Interviewer: The target is a DUF5615 domain-containing protein from Acidobacteriota: MRLLLDECVPKRLKQELLGHETKTVQDMGWAGITNGALLRLADGQFDALLTVDQGIEYQQNLSGLRIGVVVMRAPSNDVDDLRPLLPDVEQALAQVRPGEIAHV

The starting nanobody, numbered sequentially along its chain, is: QVQLAESGGGLVQPGGSLRLSCSASGGFDRLHYMGWYRQAPGKQRELVASIALIYGDITNYADSVKGRFTISRDNVEKRVYLEMNNLKPEDTAVYYCNAASRDDLYWGQGTQVTVSS

Predicted complex (target, then binder):
């Protein structure tokens, strides 16, 4: 799937999400764009956003969007704290529907 | 209040070239990103090309246009250009200029590009 990694997700995580067409917000030149604008910009280009921003579900209305969102809950944004979540992330990516938010 | 205006669309034969222009008034210097999307009848709007306006000119292209289209910017004229070469019938669409600031997304009204014999 076409997967977008949010600005705070470490770029090194791309190497561990094989089987996806993975880009970062930085790869796209979208650094500094906030969640509302980011989701509208990514919609139609990506199938899912992977983020650590747990506030996204309270701030954004995803109704009408095709992009899904997977939110990681970890002690930090360090790749070593995120890596253990990747099996659950892969499962969530396989199940997330358009405009849906999944938590892992 | 950023306002985007497209120009340069038209009818062209296959193999021909067009140059689209998008002007940004009311806040070009606040934009982080500008790009071009296109929408053919009955299809979803899709990215064609984009350019980051912050931290260098990072560009991205749809696979279908790589090597044929070039996006560039002119900070003096406050414009973004799309040079379209070797045009094909499948490039026929309304082309929309798009821009993003930190918190907002802006769209132009669109310009028609038609590639036909």
């Amino acid at each position: 799937m076409r997967l977008l990694l949010d600005e705070c997700v470490p770029k090194r995580l791309k190497q561990e999400l094989l089987g996806h067409e993975t880009k970062t917000v930085q790869d796209m030149g979208w650094a500094g764009i906030t969640n509302g604008a980011l989701l509208r910009l990514a919609d139609g280009q990506f199938d899912a956003l992977l983020t650590v921003d747990q506030g996204i579900e309270y701030q954004q209305n995803l109704s009408g969007l095709r992009i899904g969102v997977v939110v990681m809950r970890a002690p930090s944004n360090d790749v070593d704290d995120l890596r253990p979540l990747l099996p659950d992330v892969e499962q969530a990516l396989a199940q997330v529907r358009p405009g849906e938010i999944a938590h892992v | 209040q950023v306002q985007l205006a497209e120009s340069g669309g038209g009818l062209v034969q296959p193999g021909g070239s067009l140059r689209l222009s998008c002007s940004a008034s009311g806040g070009f210097d606040r934009l982080h990103y500008m790009g071009w999307y296109r929408q053919a009848p009955g299809k979803q709007r899709e990215l064609v090309a984009s350019i980051a306006l912050i931290y260098g000119d990072i560009t991205n292209y749809a696979d279908s246009v790589k090597g044929r289209f070039t996006i560039s910017r002119d900070n003096v004229e406050k414009r973004v250009y799309l040079e379209m070469n070797n045009l094909k019938p499948e490039d026929t669409a309304v082309y929309y200029c798009n821009a993003a600031s930190r918190d907002d997304l802006y769209w132009g009204q669109g310009t028609q590009v038609t590639v036909s014999s």

Designer: All structures and effects on binding here are a model's best guesses, computed rather than measured.

Interviewer: The first trial makes R102N, D103S and D104P in the binder's CDR3. R102 and D103 hydrogen-bond to the target's T34, while D104 grazes its A37 and R40. Does the variant hold on as well as before?

Designer: No, it is predicted to hold less well, and no reliable binding pose emerges. The mutations may disturb the loop against T34, though their effects can't be separated.

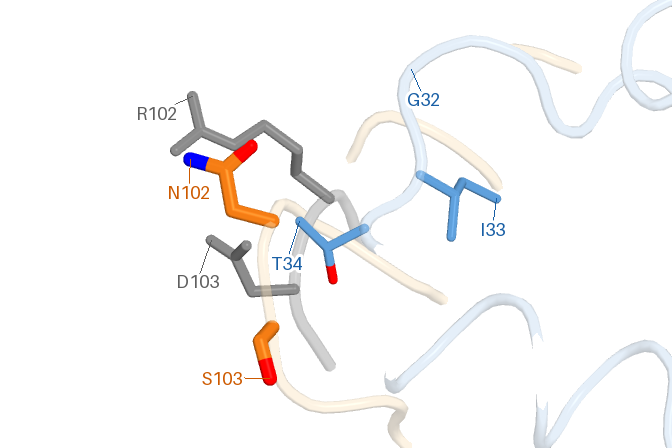
R102N and D103S near the target's G32, I33 and T34, with old side chains gray, new ones orange and target residues blue. These views use one predicted model apiece and draw its polar contacts as dashes; the text follows the consensus of the predictions, so the two can differ.

Interviewer: Back on the starting design, CDR3's L105 rests against the target's R40 and L41. Does L105A strengthen binding?

Designer: No, predicted binding gets weaker, and the pose becomes uncertain. Alanine is probably too short to cover L41 and the nonpolar stem of R40.

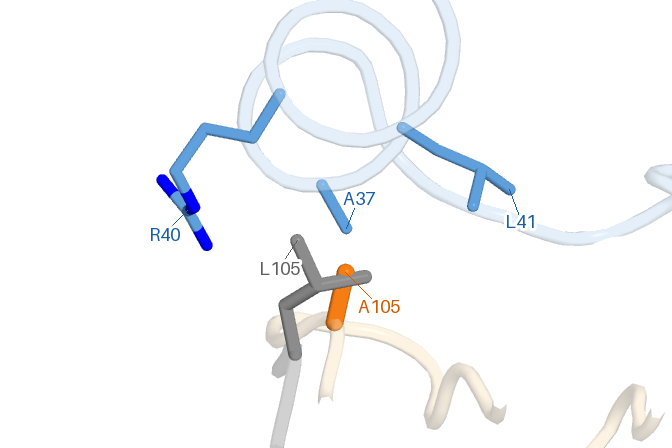
L105A with the target's A37, R40 and L41.

Interviewer: CDR1's Y33 lies against the target's W30 and L41. In CDR2, A52 sits on the target's G29 and I58 skims Q26, D27 and G29. Would Y33W, A52L and I58L together be a gain or a loss?

Designer: A predicted loss, with no dependable pose. Tryptophan and leucine add bulk at 33 and 52, so crowding is plausible, but no single mutation can be blamed.

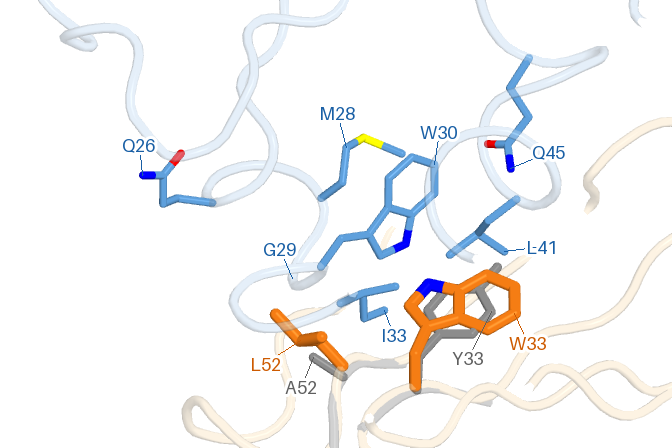
Y33W and A52L, overlaid on the earlier pose, near the target's G29, W30 and L41.

Interviewer: Evaluate I58A, which shortens that lightly touching CDR2 side chain.

Designer: There is no discernible effect on predicted affinity, so the starting design remains the current lead. A58 still brushes the target's Q26 and G29, and the binder's L105 picks up contact with the target's A37. The isoleucine seems to contribute little.

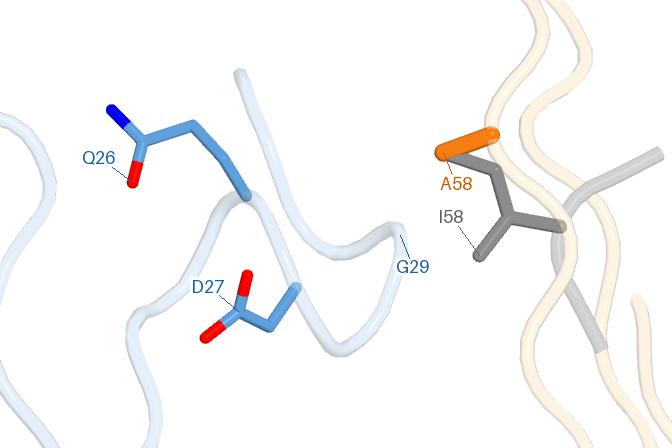
I58A with the target's Q26, D27 and G29.

Interviewer: In CDR1, F28 has no consistent target contact, and H32 leans on the target's G32 and I33. CDR3's A100 just reaches I33. If we make F28N, H32Y and A100V, do we lose affinity?

Designer: No, the model predicts a large gain, and this becomes the current lead. N28 still has no lasting contact, Y32 lies on G32 and I33, and V100 packs against I33 and L41. Elsewhere, the binder's Y33 gains a hydrogen bond to the target's Q45, and its Y55 settles on G29 and hydrogen-bonds to the A31 backbone, while its N60 stops packing against M28. Fuller coverage of the target's hydrophobic side chains may explain the gain, but the credit belongs to the set.

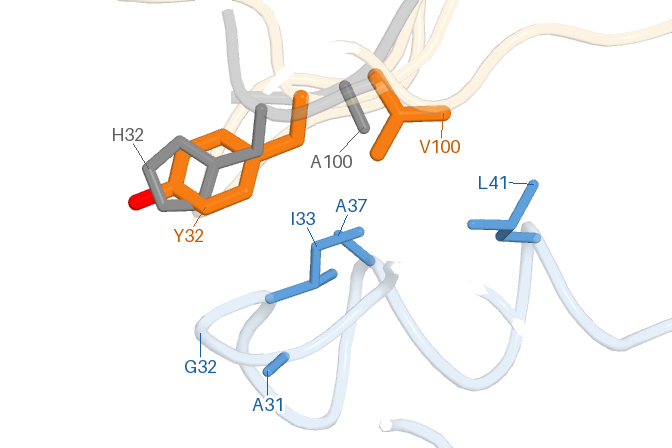
H32Y and A100V near the target's G32, I33 and L41.

Interviewer: The next trial puts V100I, R102I and L105D into that lead's CDR3. The old residues contact the target's I33 and L41, T34, and R40 and L41, respectively. Does it hold on as well?

Designer: No, predicted binding is far weaker, without a trustworthy pose. Aspartate might seem to suit R40, but it also puts charge beside hydrophobic L41. Any of these mutations could be responsible.

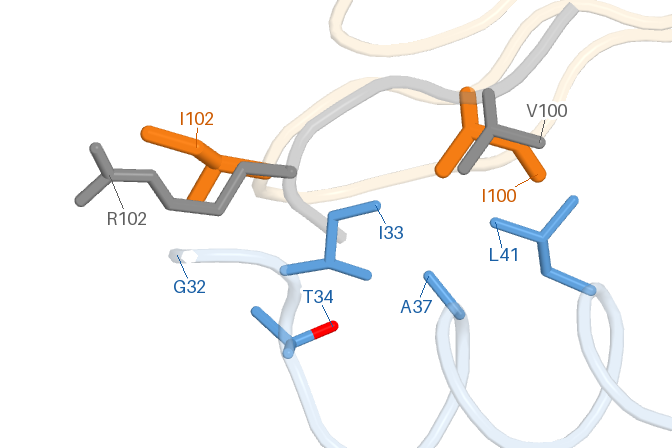
R102I and V100I near the target's I33, T34 and L41.

Interviewer: The binder's Y32 covers the target's G32 and I33. Does Y32L strengthen the hold?

Designer: No, the modelled hold is much weaker, and the placement is unreliable. Glycine leaves the target's backbone exposed, and a flat ring, whether histidine or tyrosine, probably lies on it better than branched leucine.

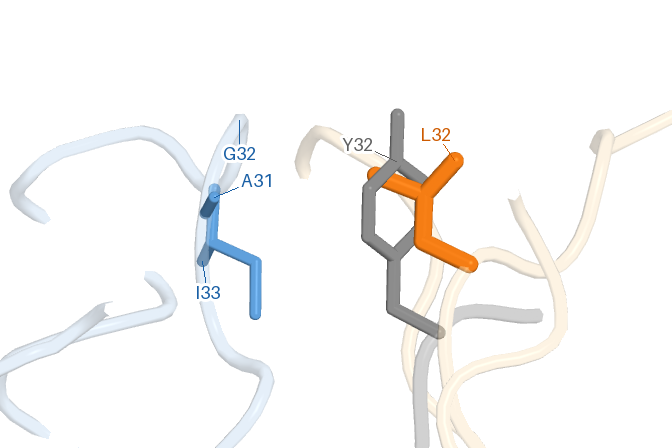
Y32L with the target's A31, G32 and I33.

Interviewer: CDR2's Y55 packs against the target's G29 and A31 and hydrogen-bonds to the A31 backbone. Is Y55F a gain or a loss?

Designer: A large predicted loss, with no convincing pose. Phenylalanine keeps the ring and lacks only the hydroxyl, which suggests that the hydrogen bond matters greatly.

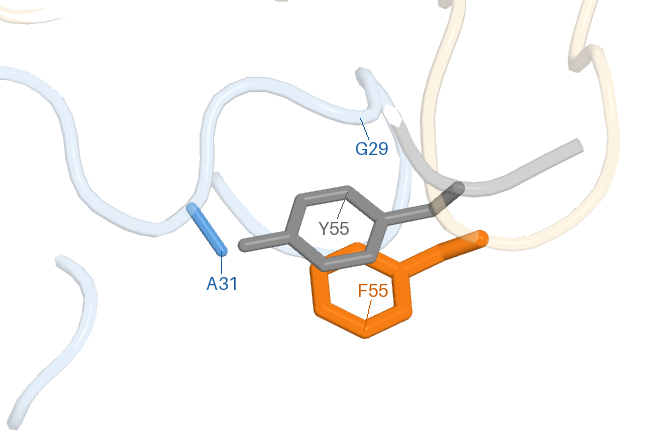
Y55F with the target's G29 and A31.

Interviewer: What does Y55D, a small acidic replacement for the same tyrosine, do to affinity?

Designer: Computed affinity drops sharply, and the pose is again uncertain. Aspartate is polar, but it has no ring and is probably too short to reach the A31 backbone.

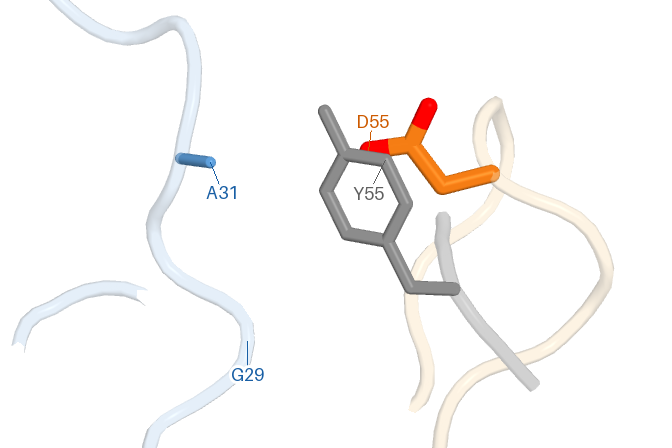
Y55D with the target's G29 and A31.

Interviewer: If we make Y55R, offering that backbone a long hydrogen-bond donor, do we lose affinity?

Designer: Yes, predicted affinity falls steeply, with no settled pose. Arginine has reach, but it is flexible and charged. Taken together, these variants suggest the site needs both tyrosine's rigid ring and its hydroxyl.

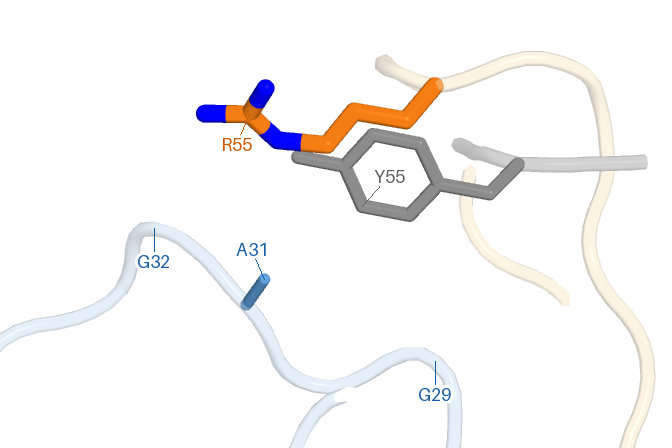
Y55R with the target's G29, A31 and G32.

Interviewer: The binder's V100 sits against the target's I33 and L41. With V100I alone, does it hold on as well?

Designer: No, it is expected to hold far less well, and the model can't place it reliably. The space seems too tight for an extra carbon. This mutation alone could account for the earlier loss with R102I and L105D.

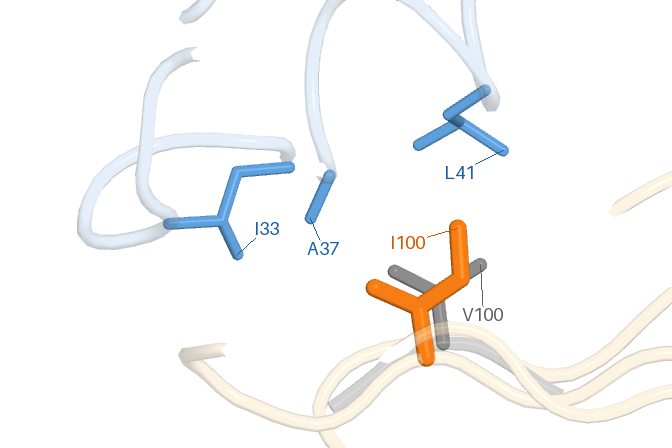
V100I with the target's I33, A37 and L41.

Interviewer: CDR3's S101 grazes the target's I33 and A37, while R102 and D103 hydrogen-bond to T34. Do S101T, R102L and D103A strengthen binding?

Designer: No, binding is predicted to get much weaker, with no firm pose. Alanine can't form aspartate's side-chain hydrogen bond. R102 bonds through its backbone, which leucine retains, but its packing may change. This trial can't tell those effects apart.

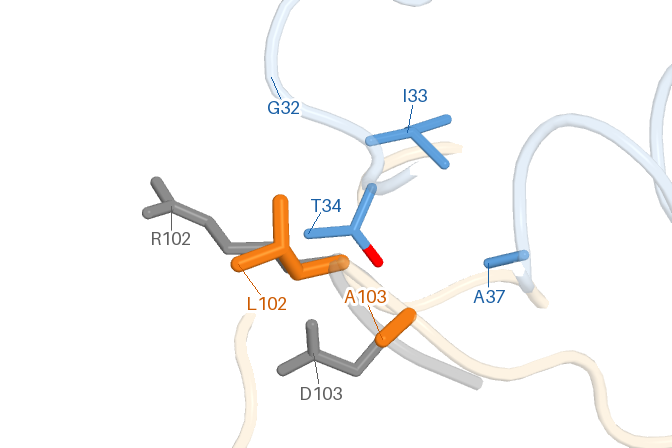
R102L and D103A, overlaid on the earlier pose, near the target's I33 and T34.

Interviewer: Would R102N, D103E and L105I be a gain or a loss? The first two alter the residues on the target's T34, and the third the one on R40 and L41.

Designer: A heavy loss in the prediction, and the pose is unresolved. D103E keeps the charge and L105I stays hydrophobic, so exact length and branching may matter, although R102N could equally be the cause.

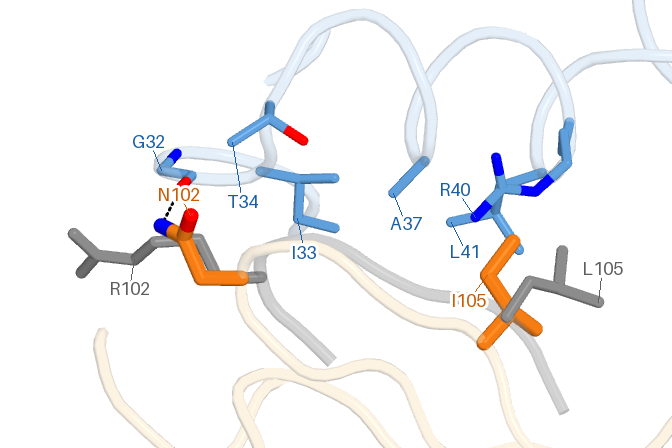
R102N and L105I near the target's T34, R40 and L41.

Interviewer: Evaluate L105N alone, replacing the leucine on the target's R40 and L41.

Designer: Predicted affinity decreases greatly, with no credible pose. Asparagine is close to leucine in size, but polar. Alongside L105A, this suggests the position needs both bulk and hydrophobicity.

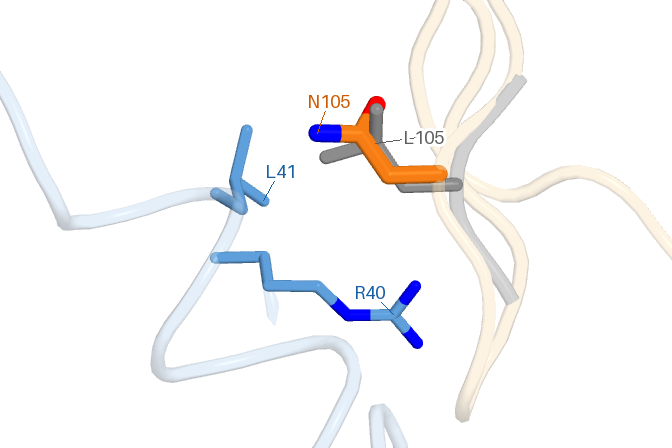
L105N, overlaid on the earlier pose, with the target's R40 and L41.

Interviewer: If we make only S101T, where the serine lightly touches the target's I33 and A37, do we lose affinity?

Designer: No, predicted affinity rises, and this variant becomes the current lead. T101 makes the same faint contacts, so they don't explain the gain. Perhaps branched threonine steadies CDR3. The result also points to R102L, D103A or both as the cause of their trial's loss.

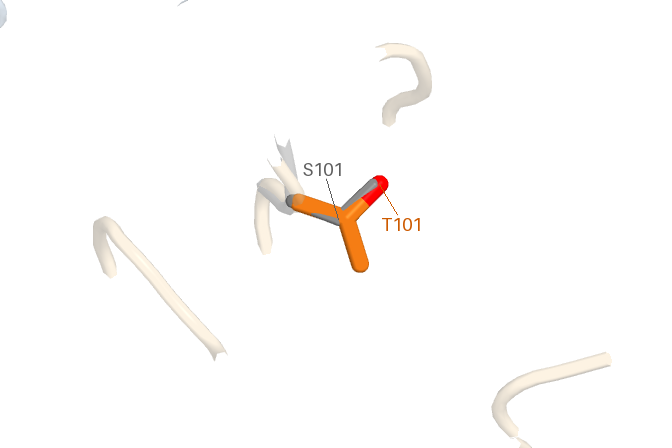
S101T, with no target residue near enough to be drawn.

Interviewer: In this lead, Y33 packs against the target's W30 and L41 and hydrogen-bonds to Q45. Y55 bonds to the A31 backbone, and I58 skims D27, M28 and G29. With Y33R, Y55H and I58L, does the binder hold on as well?

Designer: No, the predicted hold is far weaker, and the pose is doubtful. Arginine brings charge to a hydrophobic patch, and histidine may not reach as far as tyrosine's hydroxyl. Neither is isolated here.

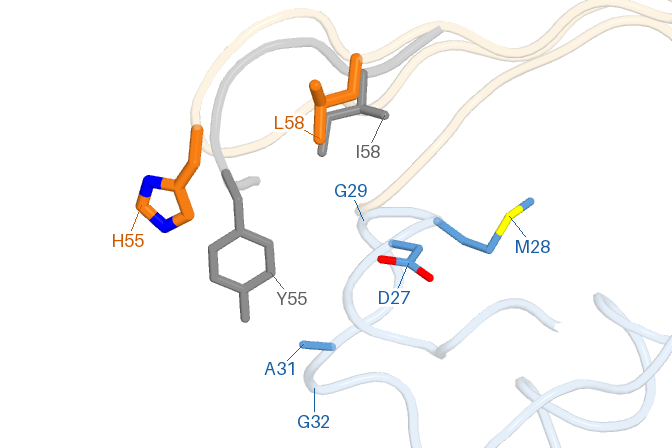
Y55H and I58L, overlaid on the earlier pose, near the target's D27, G29 and A31.

Interviewer: Do Y33L, I58S and L105Y strengthen binding? Y33 and I58 sit as just described, and L105 packs against the target's R40 and L41, with a hydrogen bond from its backbone to R40.

Designer: No, modelled binding weakens greatly, without a reliable pose. Leucine at 33 can't hydrogen-bond to Q45 through its side chain, and tyrosine may be too large at 105. I58S is a less likely cause, since alanine is tolerated there in the starting design.

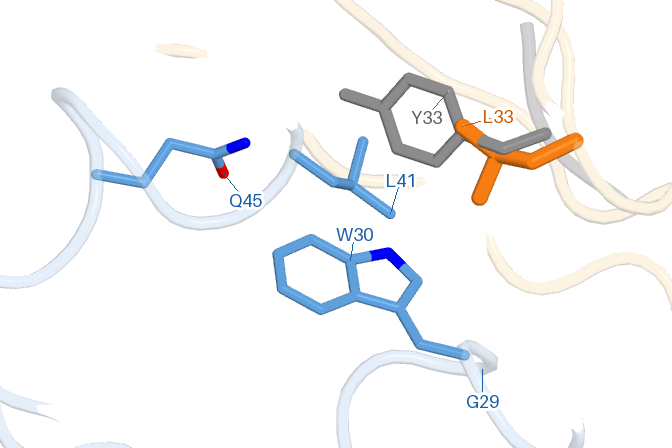
Y33L with the target's G29, W30, L41 and Q45.

Interviewer: Which design is best overall?

Designer: The one carrying F28N, H32Y, A100V and S101T. It is predicted to bind far better than the start, with a confidently modelled interface. Its sequence is: QVQLAESGGGLVQPGGSLRLSCSASGGNDRLYYMGWYRQAPGKQRELVASIALIYGDITNYADSVKGRFTISRDNVEKRVYLEMNNLKPEDTAVYYCNAVTRDDLYWGQGTQVTVSS

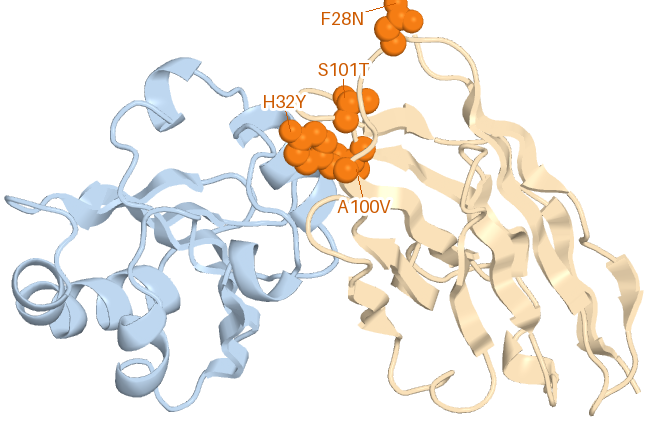
The final complex, with the target pale blue, the binder pale orange and side chains that differ from the start as orange spheres.

Interviewer: What does this target want from a binder?

Designer: The predictions favor closely fitted cover for the target's W30, I33 and L41, with hydrogen bonds around it. On the binder, that means a flat ring at 32 over G32 and I33, valine at 100 against I33 and L41, and leucine at 105 against R40 and L41. Tyrosine at 55 bonds to the A31 backbone, and tyrosine at 33 covers W30 and L41 while bonding to Q45.

In the best model, the binder's R102 and D103 hold the target's T34, D104 forms a salt bridge with R40, and A52 sits on G29. From the framework, Y37 and L47 meet the target's Q45, and Q44 hydrogen-bonds to its R66. Threonine is favored over serine at 101, and 58 appears to tolerate a smaller side chain.

The predictions argue against leucine at 32, removing the hydroxyl or ring at 55, enlarging 100, and making 105 small or polar. Changes at 33, 52 and 102 to 104 also fare poorly, though they appear only in combinations, so that evidence is weaker.